User: The target is a four helix bundle protein from Candidatus Berkelbacteria.

Target sequence: MDIEDLEVYRLSMKLILPIDKLAKLVEIFDRELARNLRKTSRQIPPAIHEGFSKRSSQNEFKRFIGIAMGSSDELTTHIKQVQILQFPNIKEITCLALIEKYKVLSKMLNRLISVIKQKSDF

Starting antibody Fv, numbered sequentially along its heavy (H:) and light (L:) chains: VH: QVQLQESGPGLVKPSETLSLTCAVSGYSIEDPDYPGWIRQPPGKGLEWIGSILDEKSTFYNPSLKSRVTISVDTSKNQFSLKLSSVTAADTAVYYCAGVDFVITGFSNWGQGTLVTVSS VL: QSVLTQPPSVSAAPGQKVTISCSGSSSIFGGYLASWYQQLPGTAPKKLIYDRLFTKSGIPDRFSGSKSGTSATLGITGLQTGDEADYYCGTDLDKNNVVFGGGTKLEIK

In silico complex, binder last:
């Protein structure tokens, strides 16, 4: 079993390029928001990978997947800020599509947390 | 590397239906790129025909909407164009192309296929 | 004629510069980034990407683009014979439609 077998990892990696493209358009007008887009998106795959590496502990696996989900939800807020600021070089459909893709990612991460069995050590 | 390849009959009789298929390789048709069709009559400019987001969200050029159907077969990584009731005015090179949903415009184009409508 | 207006042709000598205009109504062109396409004779159109964010180096530095209000401009400096082509501006898929300009033939004389 390899990290690339996790669908949540593959999707989180696949979304890096679209977000970087969005950030480069945003940075023309708002460098701080562009930095937040990049930072938050790039934190998700490493959090998933660390959870996977520590998967012998179900509690650690769930904890890091939860961190990834938190970053995914945070990123949707950053994309909504892009919409609110109405930058002239950015398509509304782009923001809507990226928000939806991260909502799907968050749902998949939540499902993964739910299927990780928790065992009590006596 | 993304590749698009058109296929279909090069000759269609007037009043019949023009039918083309675009095969996609190098990415899944469900990815961020929106597959679509653009045509160019010989010696003339580009005309957008329509684009797909998914099975439920397809957008058509208003001037062609009554005659055009675009569909996707995700299992074959293909999408198709049907244009009904064709006339000589529909003679054109037909391109399939992909739109990046972040970057403006059609970034990936097929080589094009000429469809001639003649009696 | 299209909703986006381009001059039918422009010409210049090798080494010179040229600009190609594209204009439209505020309802079509306001707020959206214009795209430019090069179509060499006998080939499919190729998107001109002026922003290196999206290509590694597919478009030489001598190509530039700008948009102001309802007008967009493609600039080409240091003209070469290989630049002889048809050039199209176009809109994005953002309101159920995509519109192309009528095209501009660039002749290098």
């Amino acid at each position: 079993m390899d990290i690339e077998d996790l669908e949540v990892y593959r999707l989180s990696m696949k979304l890096i390029l679209p977000i970087d493209k969005l950030a480069k358009l945003v940075e023309i007008f708002d460098r701080e928001l562009a930095r937040n887009l990049r930072k938050t998106s790039r934190q998700i795959p490493p959090a998933i990978h660390e959870g996977f590496s520590k998967r012998s502990s179900q509690n650690e696996f769930k904890r890091f997947i939860g961190i990834a989900m938190g970053s995914s939800d945070e990123l949707t807020t950053h994309i909504k800020q892009v919409q609110i600021l109405q930058f002239p070089n950015i398509k509304e459909i782009t923001c809507l599509a990226l928000i939806e893709k991260y909502k799907v990612l968050s749902k998949m991460l939540n499902r993964l947390i739910s299927v990780i069995k928790q065992k009590s050590d006596f | 590397q993304v590749q698009l390849q058109e296929s279909g009959p090069g000759l269609v009789k007037p009043s019949e239906t023009l039918s083309l298929t675009c095969a996609v390789s190098g990415y899944s048709i469900e990815d961020p790129d929106y597959p679509g069709w653009i045509r160019q009559p010989p010696g003339k400019g580009l005309e957008w025909i329509g684009s797909i987001l998914d099975e439920k969200s397809t957008f058509y050029n208003p001037s062609l909407k009554s005659r055009v159907t675009i569909s996707v077969d995700t299992s074959k990584n293909q999408f198709s164009l049907k244009l009904s009731s064709v006339t000589a005015a529909d003679t054109a090179v037909y391109y399939c192309a992909g739109v990046d949903f972040v970057i403006t415009g059609f970034s990936n184009w097929g080589q094009g296929t000429l469809v001639t409508v003649s009696s | 004629q299209s909703v986006l207006t381009q001059p039918p042709s422009v010409s210049a000598a090798p080494g010179q510069k040229v600009t190609i205009s594209c204009s439209g109504s505020s309802s079509i062109f306001g707020g959206y980034l214009a795209s430019w396409y090069q179509q060499l004779p006998g080939t499919a159109p190729k998107k001109l990407i002026y922003d290196r964010l999206f290509t590694k180096s597919g478009i030489p530095d001598r190509f530039s683009g700008s948009k102001s209000g309802t007008s967009a401009t493609l600039g080409i400096t240091g003209l070469q014979t290989g630049d002889e082509a048809d050039y199209y501006c176009g809109t994005d898929l953002d309101k159920n439609n995509v519109v192309f300009g009528g095209g501009t033939k660039l002749e290098i004389k």

Advisor: All structures and binding effects discussed here are inferred by computation, not measured.

User: What happens with H:Leu53→Ser and L:Leu33→Ser?

Advisor: The starting design has no reliable pose, so neither leucine has known contacts. Computed binding goes down, and the start remains the running best. The variant cannot be placed reliably either, leaving the drop unexplained.

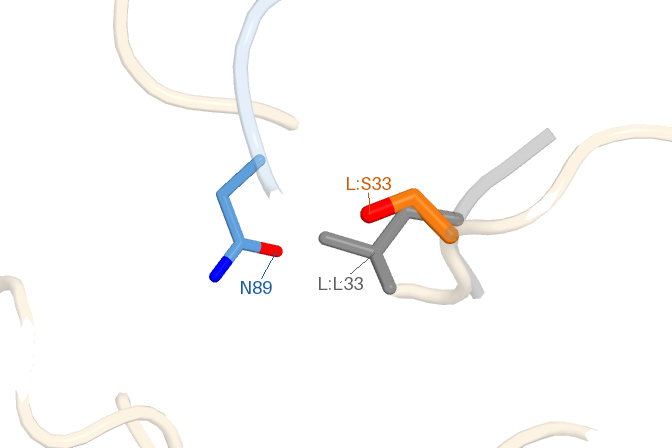
L:Leu33→Ser near target Asn89, with the old binder overlaid on the new pose, the old side chain gray, the new one orange and the target blue. Here and below, any dashes link polar atoms that lie close in one sampled model; the text counts only contacts that most of the models share.

User: What about H:Thr104→Asn with L:Gly31→Arg?

Advisor: Again, the old contacts are unknown. Computed binding goes up, and both replacements are kept. A pose emerges in which L:Arg31 hydrogen-bonds to the target backbone at Phe87 and Ile90, while H:Asn104 grazes target Asn89 and Lys91. Arginine's long reach and hydrogen-bond donors plausibly suit this loop's carbonyls, though either replacement may contribute.

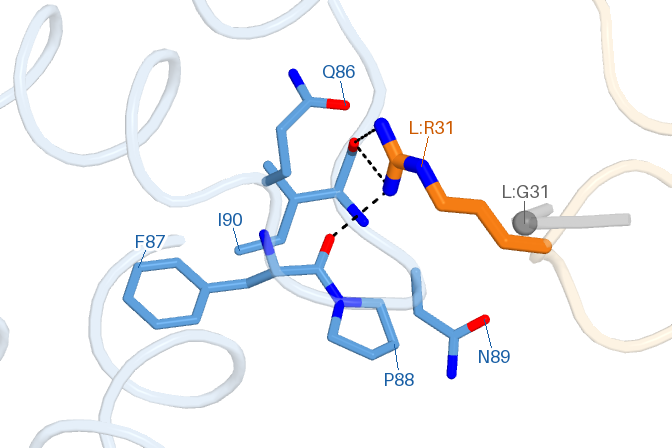
L:Gly31→Arg beside the target loop from Gln86 to Ile90.

User: And H:Tyr34→Phe with L:Asp92→Pro?

Advisor: H:Tyr34 has no lasting contact, while L:Asp92 rests against target Lys91. Computed binding goes up, making this the running best. H:Phe34 meets target Ile93, and L:Pro92 has no steady partner. Elsewhere, H:Phe101 reaches target Pro18, and the backbones of H:Asp100 and H:Ile103 hydrogen-bond to target Lys91. Losing the hydroxyl may help the ring settle beside nonpolar isoleucine.

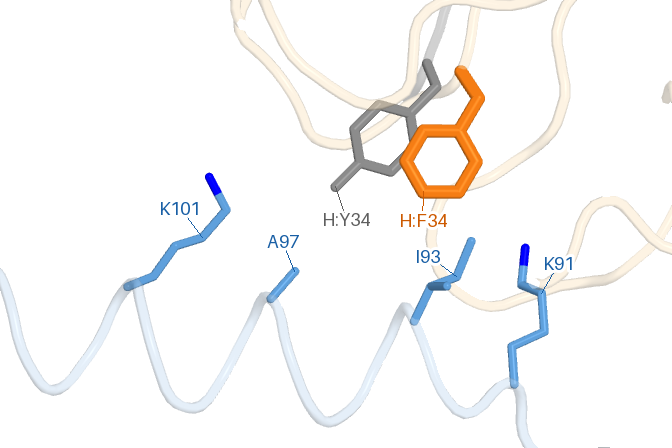
H:Tyr34→Phe with target Lys91, Ile93, Ala97 and Lys101.

User: How do L:Leu33→Tyr and L:Leu93→Val fare?

Advisor: The backbone of L:Leu33 hydrogen-bonds to target Asn89, and L:Leu93 brushes target Lys91 and Ile93. Computed binding goes down sharply, so the pair is dropped. No reliable pose remains. A bulky tyrosine might disturb the backbone's fit against the target loop.

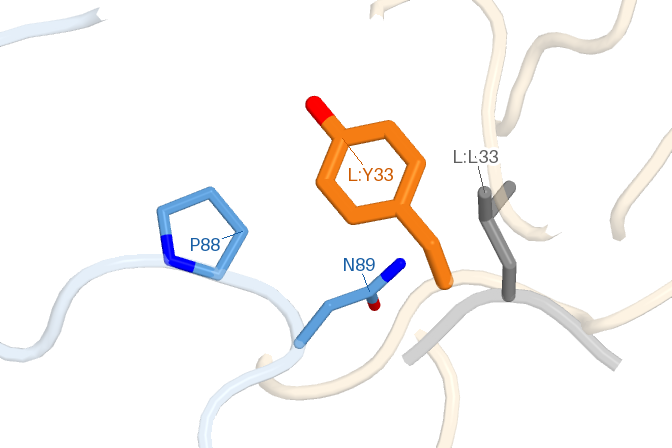
L:Leu33→Tyr near target Pro88 and Asn89.

User: What do H:Glu30→Met and L:Asn97→Asp do?

Advisor: H:Glu30 only grazes target Lys14, and L:Asn97 has no regular partner. Computed binding goes up, and both carry forward. Neither new residue touches the target consistently. L:Leu53 gains contact with target Lys24, while H:Phe34 loses target Ile93. These contacts do not clearly explain the gain.

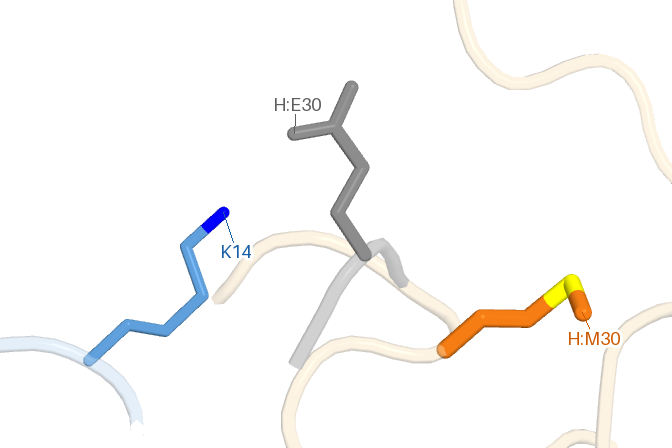
H:Glu30→Met near target Lys14.

User: What comes of H:Val102→Asp with H:Ile103→Phe?

Advisor: H:Val102 sits against target Pro18, Lys21 and Thr94, and H:Ile103 leans on that same lysine. Computed binding goes far down, and the running best stands. The variant has no dependable pose. Burying aspartate's charge between helices is probably costly, and the larger phenylalanine may add crowding.

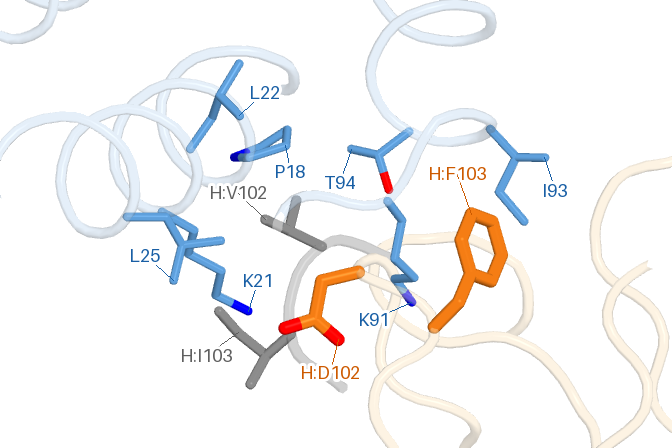
H:Val102→Asp and H:Ile103→Phe overlaid on the earlier pose, near target Pro18, Lys21, Leu22 and Thr94.

User: And the trial with H:Leu53→Val and H:Val102→Arg?

Advisor: H:Leu53 touches target Ile93, while H:Val102 lies among target Pro18, Lys21 and Thr94. Neither replacement is kept, as computed binding goes down steeply. The new contacts are uncertain. Arginine may be too large for the valine's site and repelled by target Lys21, while the shorter H:Val53 might not reach its partner.

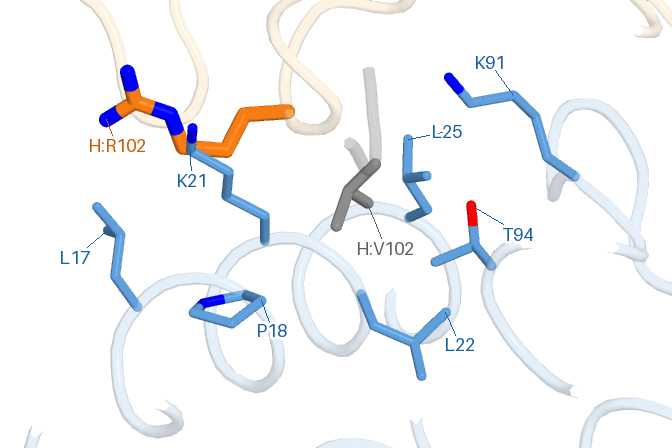
H:Val102→Arg overlaid on the earlier pose, among target Pro18, Lys21, Leu22 and Thr94.

User: What about H:Ile103→Gly with L:Asp94→Asn?

Advisor: H:Ile103 contacts target Lys21. L:Asp94 lies against target Lys91 and Ile93 and hydrogen-bonds to the target backbone at Glu92 and Ile93. Computed binding goes down a long way, leaving the running best unchanged. No clear pose survives. Glycine removes a packing side chain, and neutral asparagine may suit the backbone amides at a helix's start less well than aspartate.

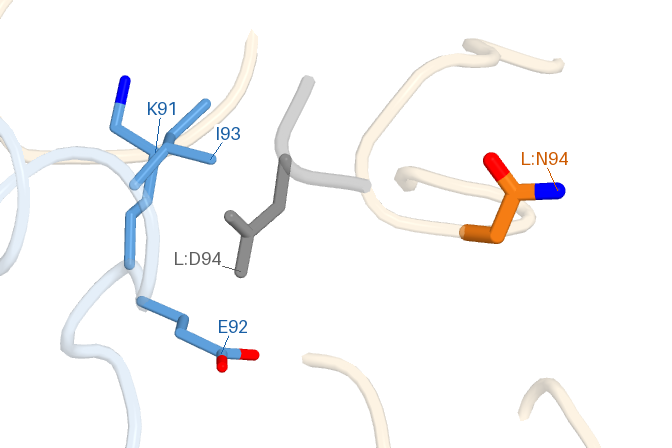
L:Asp94→Asn overlaid on the earlier pose, beside target Lys91, Glu92 and Ile93.

User: How does H:Phe101→Arg with L:Tyr32→Ser turn out?

Advisor: H:Phe101 contacts target Pro18, Thr94, Ala97, Leu98 and Lys101, and its backbone hydrogen-bonds to target Lys91 and Thr94. L:Tyr32 rests on target Asn89. Computed binding goes down heavily, and the pair is discarded. The binder can no longer be placed with confidence. Arginine likely mismatches this largely nonpolar patch, and serine offers much less surface than tyrosine.

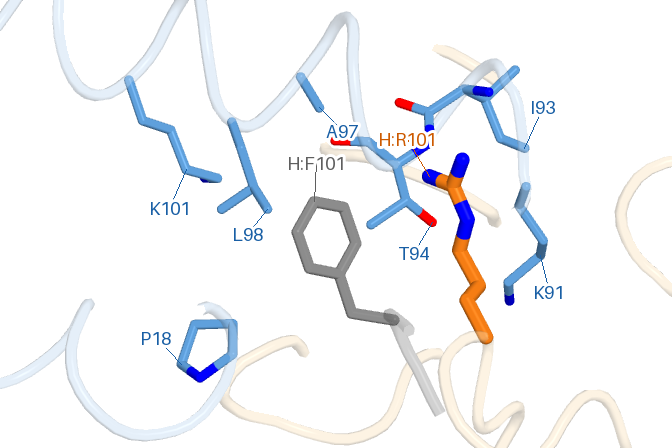
H:Phe101→Arg overlaid on the earlier pose, near target Pro18, Thr94, Ala97, Leu98 and Lys101.

User: And H:Glu55→Thr with H:Phe101→Leu?

Advisor: H:Glu55 has no persistent contact, while H:Phe101 covers the patch around target Thr94 and Leu98. Computed binding goes up greatly, giving a new running best. H:Leu101 keeps both backbone hydrogen bonds and packs against just those two residues. H:Thr55 stays unengaged, and L:Arg31 gains a hydrogen bond to target Gln86. Leucine may fit more comfortably than the ring, although removing glutamate's charge could also matter.

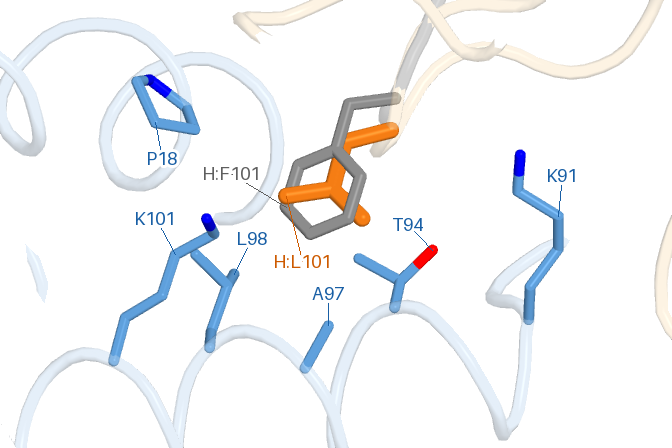
H:Phe101→Leu with target Pro18, Lys91, Thr94 and Leu98.

User: What follows from H:Asp100→Val and L:Phe54→Leu?

Advisor: H:Asp100 forms a salt bridge with target Lys21, and its backbone hydrogen-bonds to target Lys91. L:Phe54 lies across target Lys21, Lys24 and Leu25. Computed binding goes down sharply, so neither is retained. H:Val100 only skims the aspartate's partners, and L:Leu54 loses target Lys24. Nearby contacts rearrange, with H:Val102 trading target Pro18 for Leu25. The lost charge pairing and reduced packing may both contribute.

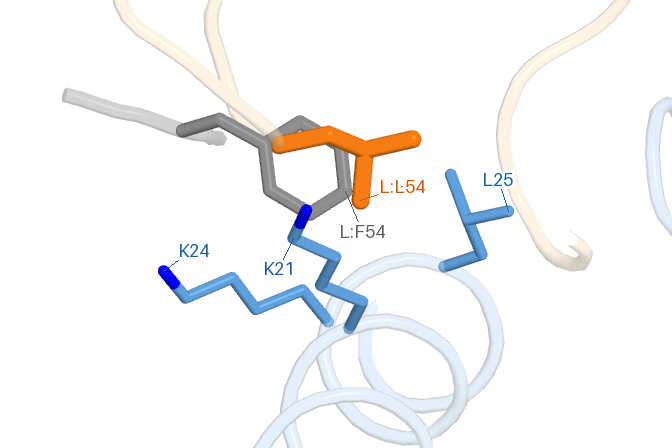
L:Phe54→Leu beside target Lys21, Lys24 and Leu25.

User: What about H:Leu101→Phe with L:Phe54→Asp?

Advisor: H:Leu101 sits on target Thr94 and Leu98, and L:Phe54 on target Lys21, Lys24 and Leu25. The running best holds, because computed binding goes far down. H:Phe101 regains its broader contacts, but L:Asp54 makes no stable contact despite the nearby lysines. This suggests that their hydrocarbon stems matter more here than their charges, though restoring phenylalanine may share the blame.

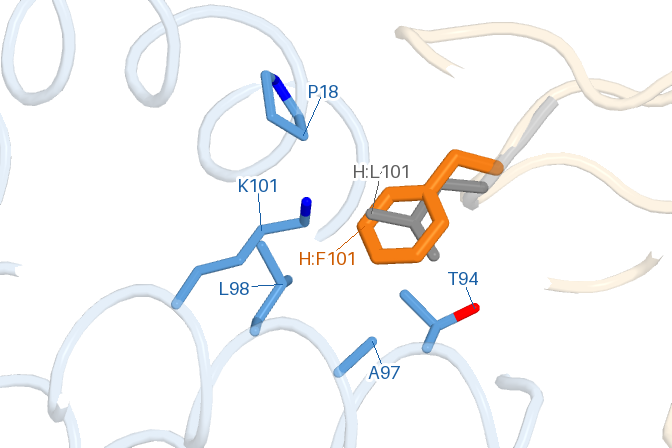
H:Leu101→Phe with target Pro18, Thr94, Ala97, Leu98 and Lys101.

User: How do H:Val99→Gln and H:Val102→Lys fare?

Advisor: H:Val99 lightly touches target Lys91, and H:Val102 nestles against target Pro18, Lys21 and Thr94. Computed binding goes down steeply, and both are dropped. No trustworthy pose remains. As with aspartate and arginine, a charged residue seems ill suited to replace H:Val102, though each comes with a second replacement.

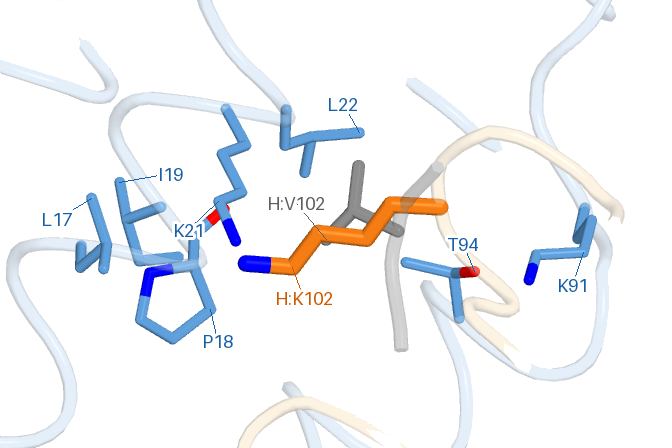
H:Val102→Lys overlaid on the earlier pose, among target Pro18, Lys21, Leu22 and Thr94.

User: And H:Leu53→Asp with L:Phe54→Lys?

Advisor: H:Leu53 meets target Ile93, and L:Phe54 covers target Lys21, Lys24 and Leu25. Computed binding goes down by a wide margin, so the running best stays. Neither new residue holds a contact, and the pose shifts. H:Asn104 gains a hydrogen bond to target Lys91, but L:Arg31 loses those to target Gln86, Asn89 and Ile90. The two hydrophobic side chains probably help hold the binder in position.

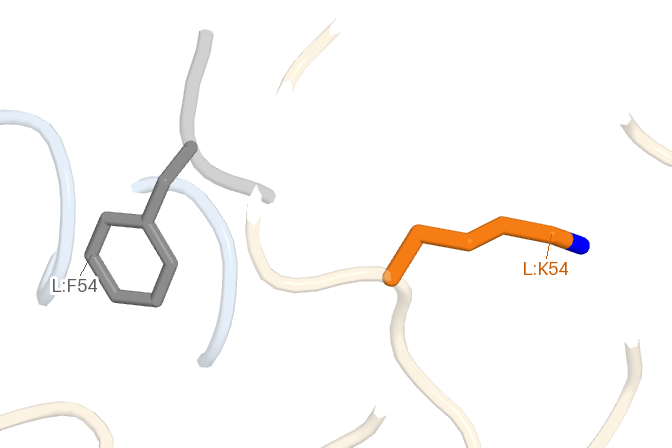
L:Phe54→Lys with the old binder overlaid on the new pose and no target residue close enough to draw.

User: What happens with H:Pro32→Tyr and L:Leu33→Ser?

Advisor: H:Pro32 has no steady partner, and the backbone of L:Leu33 hydrogen-bonds to target Asn89. Computed binding goes up, and both are kept. H:Tyr32 lies against target Leu17 and Pro18, while L:Ser33 preserves the backbone bond. The ring plausibly adds useful nonpolar packing. The serine also appears in the unfavorable first trial, so its own effect is unresolved.

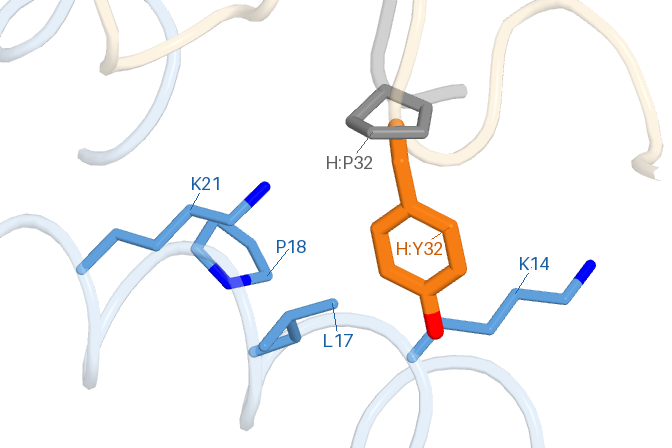
H:Pro32→Tyr near target Lys14, Leu17, Pro18 and Lys21.

User: Which design is best overall?

Advisor: The design from that trial, with a confidently predicted interface and computed binding far above the start, is: VH: QVQLQESGPGLVKPSETLSLTCAVSGYSIMDYDFPGWIRQPPGKGLEWIGSILDTKSTFYNPSLKSRVTISVDTSKNQFSLKLSSVTAADTAVYYCAGVDLVINGFSNWGQGTLVTVSS VL: QSVLTQPPSVSAAPGQKVTISCSGSSSIFGRYSASWYQQLPGTAPKKLIYDRLFTKSGIPDRFSGSKSGTSATLGITGLQTGDEADYYCGTPLDKNDVVFGGGTKLEIK

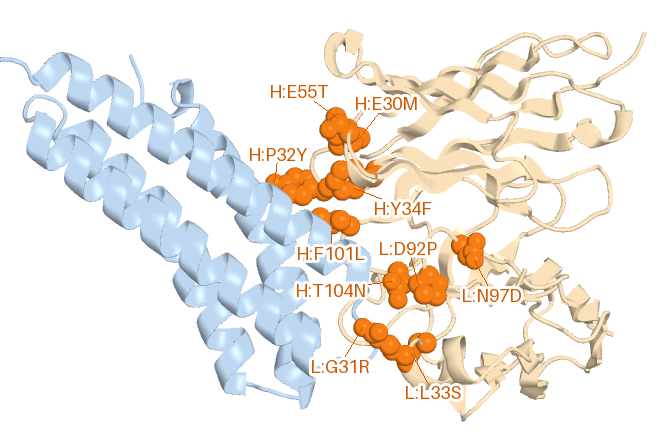
The final complex, with the target pale blue, the binder pale orange and side chains that differ from the start as orange spheres.

User: What does this target want from a binder?

Advisor: The predictions favor nonpolar side chains against the helices. Aliphatic ones fill the center, with H:Leu101 on target Thr94, Ala97 and Leu98, H:Val102 among target Pro18, Lys21, Leu22 and Thr94, and H:Ile103 on target Lys21. Around them, H:Tyr32 covers target Leu17 and Pro18, L:Phe54 spans target Lys21, Lys24 and Leu25, and H:Leu53 and H:Phe59 meet target Ile93.

They also favor well-placed polar groups. L:Arg31 and the L:Ser33 backbone hydrogen-bond to the target loop, and L:Asp94 to the start of the following helix. H:Asp31, H:Asp100 and H:Lys56 form salt bridges with target Lys14, Lys21 and Glu100, respectively.

The predictions argue against charges in place of H:Leu53, H:Leu101, H:Val102 or L:Phe54, and against giving up H:Asp100 or L:Asp94. Because every trial pairs two replacements, these preferences for individual positions remain inferences.